# Mutating an antibody Fv against a (2Fe-2S)-binding protein

The target was a (2Fe-2S)-binding protein from unclassified Synechococcales: MPTIKFVNEDKQVVAADGANLRFKALENGVDIYKLMGKLTNCGGYGQCATCLVEVTEGLENLSPKTAFEERKLKRKPENYRLACQALVNGPVSIKTKPGG

The starting Fv, numbered sequentially along each chain: VH: QVQLQQSDAELVKPGASVKISCKASGYTFDYNEIHWVKQKPEQGLEWIGYIDPEDGDTKYNEKFKGKATLTADKSSSTAYMQLNSLTSEDSAVYFCKMHPSPYWGQGTTLTVSS VL: DIVMTQSQKFMSTSLGNRVSVTCKASQNVHHPVAWFQQKPGQSPKTLIYSASSRFSGVPDRFTGSGSGTDFTLTINNVQSEDLAEYFCQQYRSDTWTFGGGTKLEIK

Structure prediction before any mutation:
Amino acid sequence: MPTIKFVNEDKQVVAADGANLRFKALENGVDIYKLMGKLTNCGGYGQCATCLVEVTEGLENLSPKTAFEERKLKRKPENYRLACQALVNGPVSIKTKPGG
Amino acid sequence: QVQLQQSDAELVKPGASVKISCKASGYTFDYNEIHWVKQKPEQGLEWIGYIDPEDGDTKYNEKFKGKATLTADKSSSTAYMQLNSLTSEDSAVYFCKMHPSPYWGQGTTLTVSS
Amino acid sequence: DIVMTQSQKFMSTSLGNRVSVTCKASQNVHHPVAWFQQKPGQSPKTLIYSASSRFSGVPDRFTGSGSGTDFTLTINNVQSEDLAEYFCQQYRSDTWTFGGGTKLEIK
């Protein structure tokens, strides 16, 4: 079963193949949203890019970027993902709130 | 709460143009894309294209290039679809839909009748 | 274009039963698949996104499953308000495509 490491929170969680990265973060008390995202009705749909994460290890173990991610993240490094759009299929290490 | 309010039904003659509006409330307009979908009775749903209100980026289904023109006005949180050179084949219900947010407009019925 | 095929145009069931609506993609779309419910005279209503994620407020008797090419919407404990048409959609590519729809009837 894949392991998700949240490097800033020093947490590791076990997930089933295909688990939604956002859901696993929230289930385990990992705060992936910047303050502005907490103030919006962001039901995990990628609103205002507040679920942005940096994948430090295991990028190949996430589902491919969606067409929306490719458009919205076109100016970001290739290891940036929107957590609500990413499914976990193997071991990954995640840095929340990247860039700042 | 998020709502997409579309303009009223239109009855128009062949050859005319129509502009359908889609006004968003209760959300940050500039992050979501606005997609447009055509539905004819018994023919299902057909994607027309999208506009990204943040930078004006658009993409069209090849079938609708030249037929549809998508625009948006961030200051009024409104997206628009203009349909040109109307024929009876354009008679349908047209929906706007946010993406990735799962909200749909209520639909605008277009009837093109001679 | 990626073709989404719902082979069952009509399905009939009884209240309380479980039904499964299937959708097959013509090529691997991985997980960007949504399911919509549409009642007569209404706009579509999003039930599922990313193949298996339920939209907020959707009853948990609706579940989505599958990845790649084969996708299923399962409705457990069918209720009278579930009488509707169900569509799948892929958004893996820039050009969205929809399944032809499956009308659920209650006998």

All structures and mutation effects here were predicted by computer, not measured.

## VH S to G at position 101, P to G at 102; VL P to L at 32, W to D at 96

In the starting design, our first reference, VH S101 hydrogen-bonded to target Q47 and VH P102 rested against Y45. VL P32 grazed target T66, while VL W96 had no consistent contact.

Put simply, these mutations made the binder stick less tightly in the prediction. No reliable pose emerged. Adjacent glycines may have left CDR-H3 too flexible.

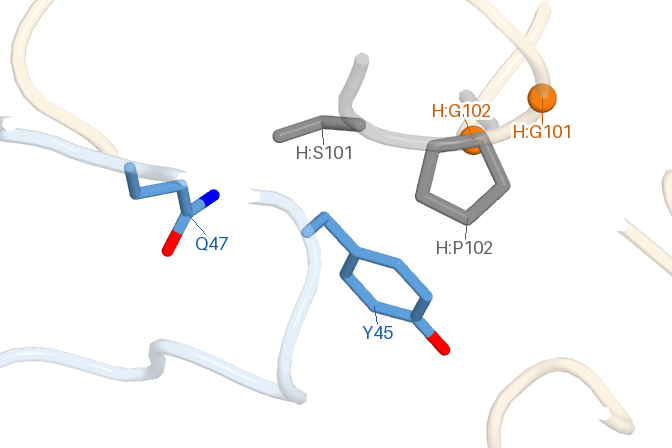
VH S to G at 101 and P to G at 102, overlaid near target Y45 and Q47, with old side chains gray, new ones orange and target residues blue. Here and below, any dashes link polar atoms that lie close in one sampled model; the text goes by what most predictions agree on, which may be fewer bonds.

## VH N to V at position 32, D to Q at 52; VL P to Y at 32, S to I at 56

VH D52 formed a salt bridge with target K72. VH N32, VL P32 and VL S56 only brushed target Q47, T66 and Y45, respectively.

Once these mutations were in, predicted affinity was lower, and the pose was uncertain. Glutamine cannot form a salt bridge, which may have contributed.

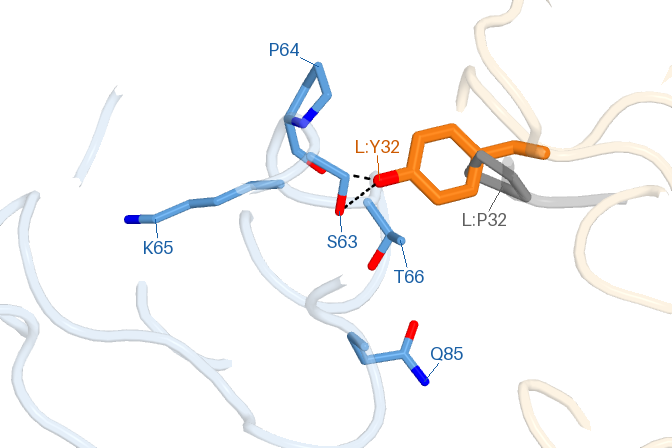
VL P to Y at 32, beside target S63, P64 and T66.

## VH Y to H at position 31, Y to L at 50, P to T at 100; VL Y to S at 49

VH Y31 contacted target A49 and K72, and VH Y50 hydrogen-bonded to R71. VH P100 lay against target Y45, G46 and F68, with VL Y49 also touching Y45.

The predicted consequence for complex formation was a loss. The binder could not be placed confidently, plausibly because four contacting rings changed at once.

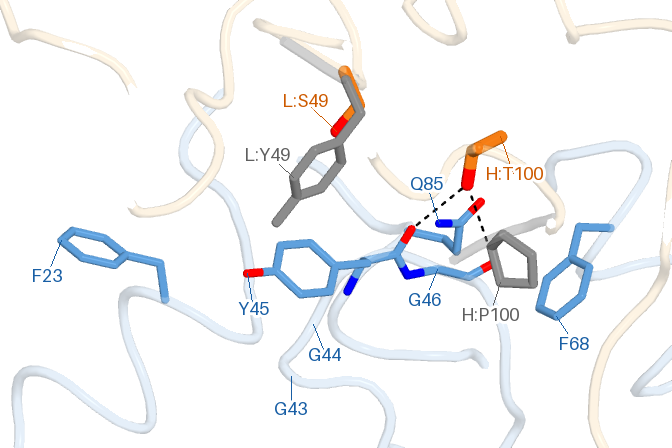
VH P to T at 100 and VL Y to S at 49, near target Y45, G46 and F68.

## VH Y to G at position 50; VL Y to I at 49, F to I at 55, D to F at 94

VH Y50 and VL D94 both held target R71, while VL Y49 and F55 leaned on target Y45.

With these mutations, we saw much looser predicted binding and no dependable pose. Stripping partners from both R71 and Y45 was probably too costly.

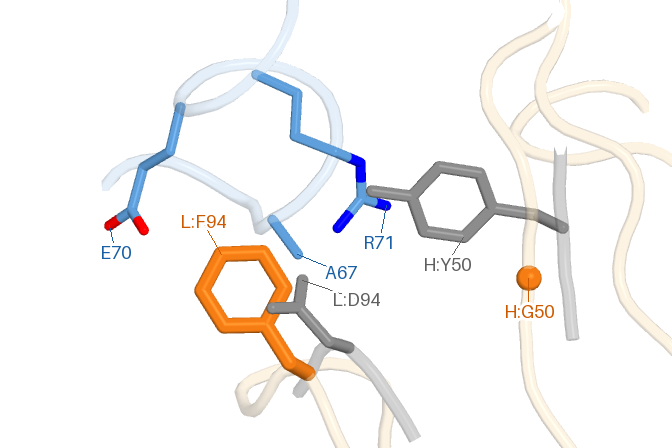
VL D to F at 94 and VH Y to G at 50, around target A67, E70 and R71.

## VL S to T at position 93, D to S at 94

VL S93 skimmed target A67, and VL D94 paired with R71.

In short, the binder was predicted to stick about as before, so the reference stayed. VL T93 still skimmed A67, and VL S94 hydrogen-bonded to R71. The lost charge seemed dispensable, perhaps because VH E33 also paired with that arginine.

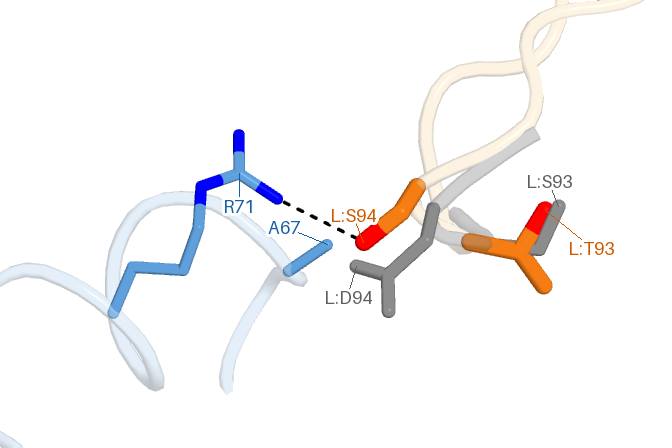
VL S to T at 93 and D to S at 94, beside target A67 and R71.

## VH E to D at position 33, S to T at 101; VL H to Y at 31, D to S at 94

VH E33 touched target F68 and, like VL D94, paired with R71. VH S101 bonded to target Q47. VL H31 contacted target S63, L87 and the Q85 backbone.

With these in place, predicted affinity was higher, and the variant became the reference. VL Y31 lay against target S63 and L87 and hydrogen-bonded to N89, while VH T101 met Y45. VL S94 only grazed target A67, but VH D33 kept its predecessor's contacts and VH D52 gained a salt bridge to R71. Tyrosine's longer reach may have helped, though no mutation was isolated.

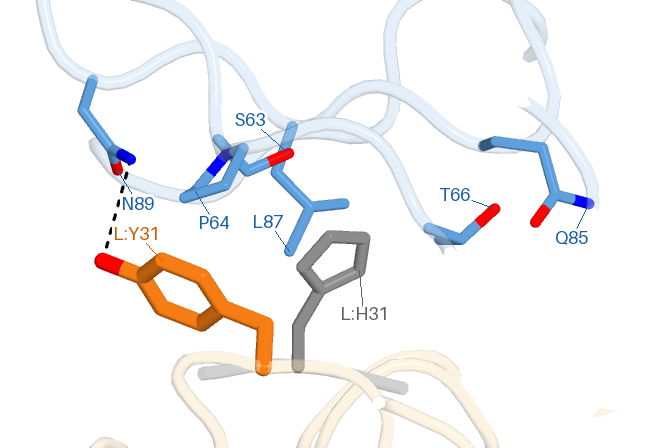
VL H to Y at 31, near target S63, L87 and N89.

## VL S to L at position 50, S to T at 93

VL S50 sat against target L87, and VL S93 lightly touched A67.

For complex formation, the prediction was a large gain, making this the new reference. VL L50 covered target Q85 and L87, VL Y31 reached P64, and VL S53 engaged N20 and F23. VL T93 added no contact and had appeared in an earlier neutral variant, so leucine's greater nonpolar surface was the likelier cause.

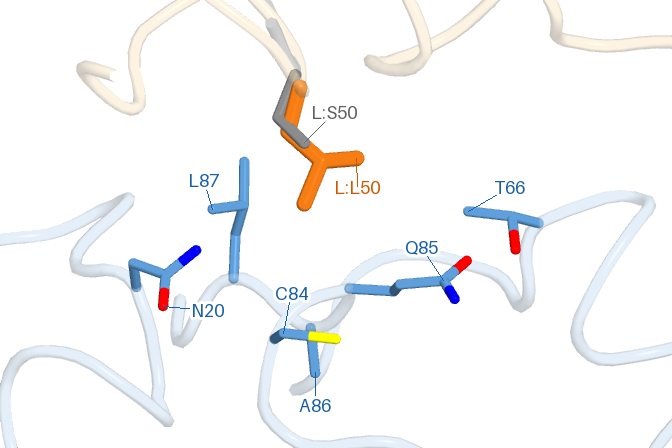
VL S to L at 50, near target Q85 and L87.

## VH D to Y at position 33; VL Y to F at 31, P to S at 32, L to F at 50

VH D33 engaged target F68 and R71. VL Y31 and L50 shared target L87, with Y31 also bonding to N89, and VL P32 grazed T66.

When we introduced these mutations, predicted binding became much looser, with no trustworthy pose. Losing the acid facing R71 and the hydroxyl facing N89 could both have mattered.

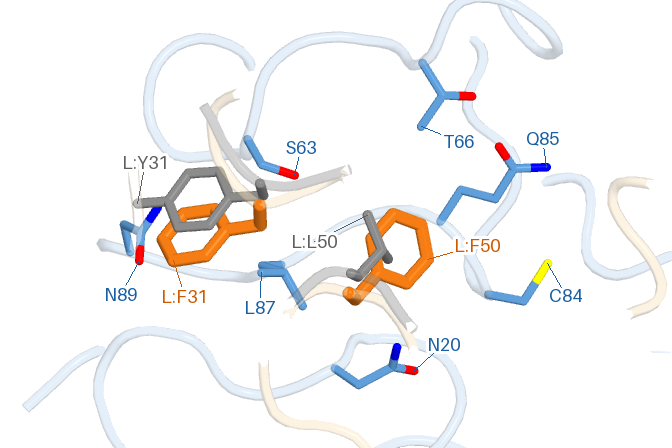
VL L to F at 50 and Y to F at 31, overlaid near target Q85, L87 and N89.

## VH T to N at position 28; VL H to Y at 30, Y to H at 31, S to T at 94

VH T28 had no regular partner. VL H30 touched target P64, VL Y31 spanned S63, P64, L87 and N89, and VL S94 brushed A67.

Simply put, the modelled binder stuck less tightly. VL Y30 kept target P64, but VL H31 lost P64 and N89, while VH N28 and VL T94 made no lasting contact. This again suggested that tyrosine suited VL position 31.

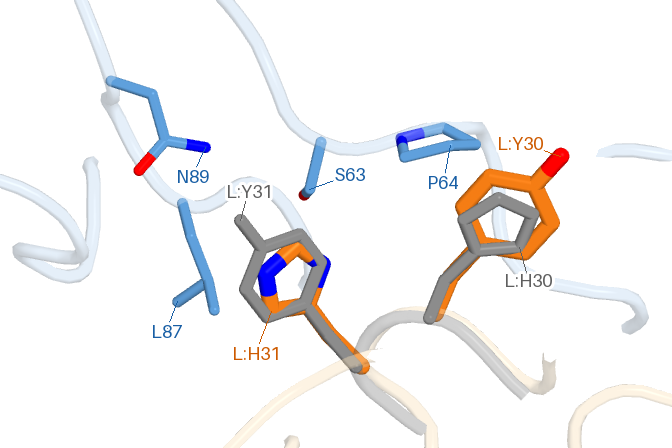
VL Y to H at 31 and H to Y at 30, near target P64, L87 and N89.

## VH Y to L at position 27, Y to R at 50; VL S to Y at 53, R to L at 54

VH Y27 touched target C42, and VH Y50 bonded to R71. VL S53 contacted target N20 and F23, the latter also grazed by VL R54.

Once these were made, expected affinity was lower. VH R50 put a positive charge beside target R71, a likely source of repulsion. VL Y53 bonded to the target backbone at G18 and N20 and touched L87, but VL L50 lost L87, suggesting crowding.

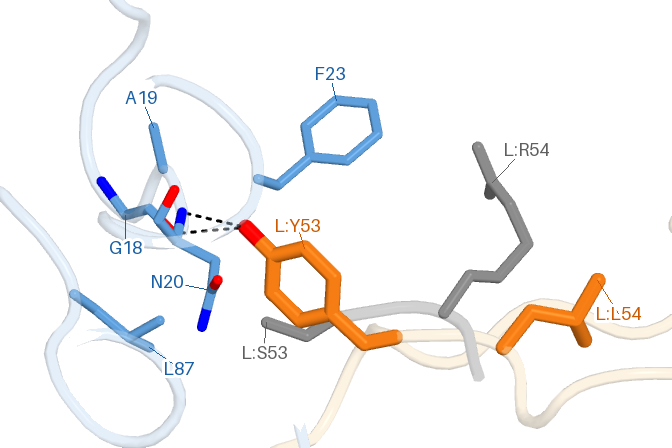
VL S to Y at 53 and R to L at 54, near target G18, N20 and F23.

## VH D to G at position 30, P to T at 100; VL L to D at 50, S to A at 94

VH D30 had no stable contact, and VH P100 rested on target F68. VL L50 covered target Q85 and L87, and VL S94 skimmed A67.

The computed result for the complex was a large loss, without a credible pose. Placing a charge against nonpolar L87 was one plausible cause.

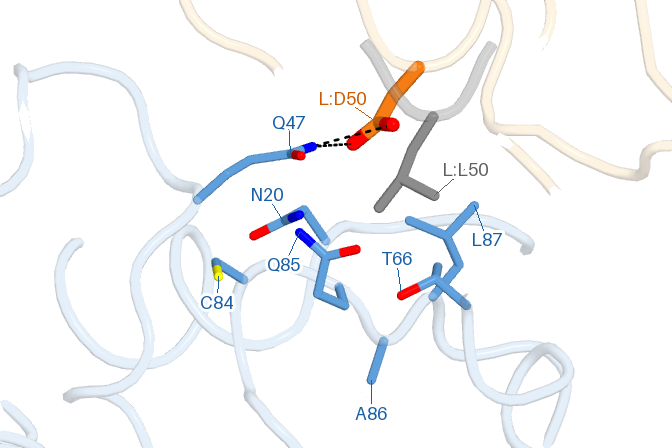
VL L to D at 50, near target Q85 and L87.

## VH D to E at position 33, P to G at 102; VL Y to H at 31, L to S at 50

VH D33 paired with target R71, and VL Y31 and L50 flanked L87. VH P102 no longer had a consistent contact.

On introducing these, we saw far looser predicted binding and an unresolved pose. Three mutations restored starting residues, probably undoing earlier gains, and glycine may have loosened CDR-H3.

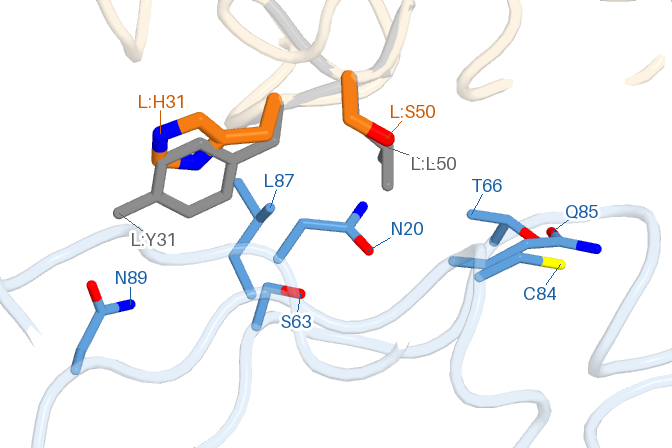
VL Y to H at 31 and L to S at 50, overlaid near target Q85, L87 and N89.

## VH T to Q at position 28, D to T at 30, N to D at 32; VL Y to D at 91

None of the three VH residues touched the target consistently, and VL Y91 only brushed target A67.

Put plainly, this binder was predicted to stick more tightly, and it became the reference. VH Q28 lay against target M36 and made a backbone hydrogen bond with Q47, which VH D32 also bonded. VH T30 and VL D91 remained marginal. Recruiting idle CDR-H1 positions probably helped, though individual contributions were unclear.

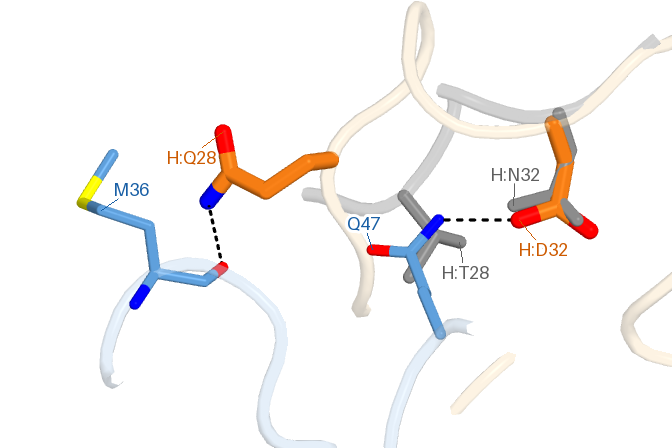
VH T to Q at 28 and N to D at 32, overlaid near target M36 and Q47.

## VH Y to N at position 31, D to A at 33, P to F at 100; VL S to N at 56

VH Y31 touched target Q47 and T50, VH D33 engaged F68 and R71, and VH P100 met C48 and F68. VL S56 rested on target Y45.

With these in the sequence, predicted affinity was lower. VH F100 spread across more target surface, but the pose shifted, VH A33 lost contact, and CDR-H1 released target Q47. The extra packing apparently could not replace those polar interactions.

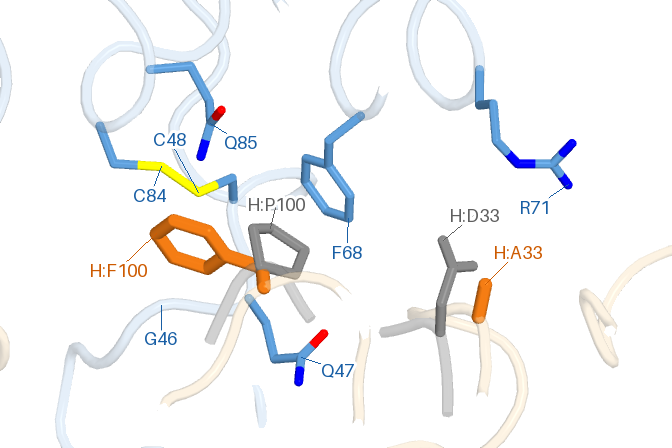
VH P to F at 100 and D to A at 33, near target C48, F68 and R71.

## VH Q to S at position 28; VL D to W at 91

VH Q28 contacted target M36 and Q47, while VL D91 grazed A67.

The modelled effect on complex formation was a loss. VH S28 kept the backbone bond with Q47 but lost M36. VL W91 reached target T66 and Q85, yet VH E54 lost its salt bridge to K72 and VL F55 left Y45. Either the shorter serine or the bulky tryptophan could have been responsible.

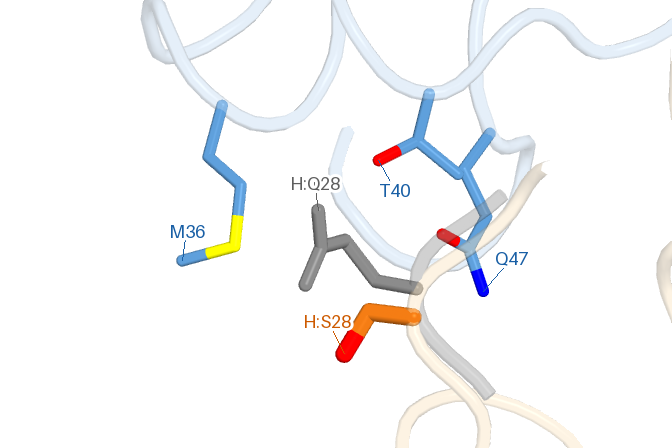
VH Q to S at 28, near target M36, T40 and Q47.

## VH T to I at position 101; VL S to T at 94

VH T101 lightly touched target L39, G46, Q47 and C48, and VL S94 brushed A67.

When we made these mutations, predicted binding held about steady, and the reference stayed. VH I101 settled against target Q47, while VL T94 had no lasting contact. Packing gained elsewhere on target F68 and F23 may have offset another loss of the VH E54 salt bridge.

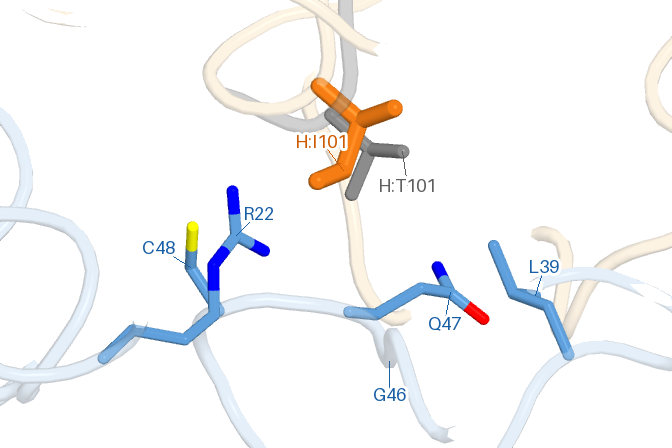
VH T to I at 101, near target L39, G46, Q47 and C48.

## What this target wants from a binder

The best design carried VH Q28, T30, D32, D33 and T101 with VL Y31, L50, D91, T93 and S94. Its predicted binding was far better than the start's, with moderate confidence in the interface.

Its sequence: VH: QVQLQQSDAELVKPGASVKISCKASGYQFTYDDIHWVKQKPEQGLEWIGYIDPEDGDTKYNEKFKGKATLTADKSSSTAYMQLNSLTSEDSAVYFCKMHPTPYWGQGTTLTVSS VL: DIVMTQSQKFMSTSLGNRVSVTCKASQNVHYPVAWFQQKPGQSPKTLIYLASSRFSGVPDRFTGSGSGTDFTLTINNVQSEDLAEYFCQQDRTSTWTFGGGTKLEIK

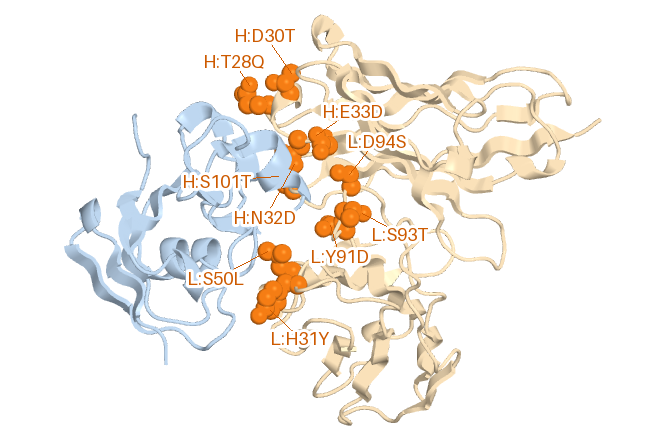
The final complex, with the target pale blue, the binder pale orange and mutated side chains as orange spheres.

The predictions favored acids at VH 33, 52 and 54 facing target R71 and K72, supported by VH Y50. Around target L87, they favored leucine at VL 50 and tyrosine at VL 31, whose hydroxyl could reach N89. They also favored VH Q28, Y31 and D32 around target Q47, with VH P100 against F68 and VL F55 against Y45. VH 101 and VL 94 appeared more forgiving.

Variants with a positive charge beside target R71, an acid against L87, glycines in CDR-H3 or several contacting aromatics removed were predicted to bind worse, as were some whose larger rings added contacts. Because mutations always came in groups, these preferences remain inferences.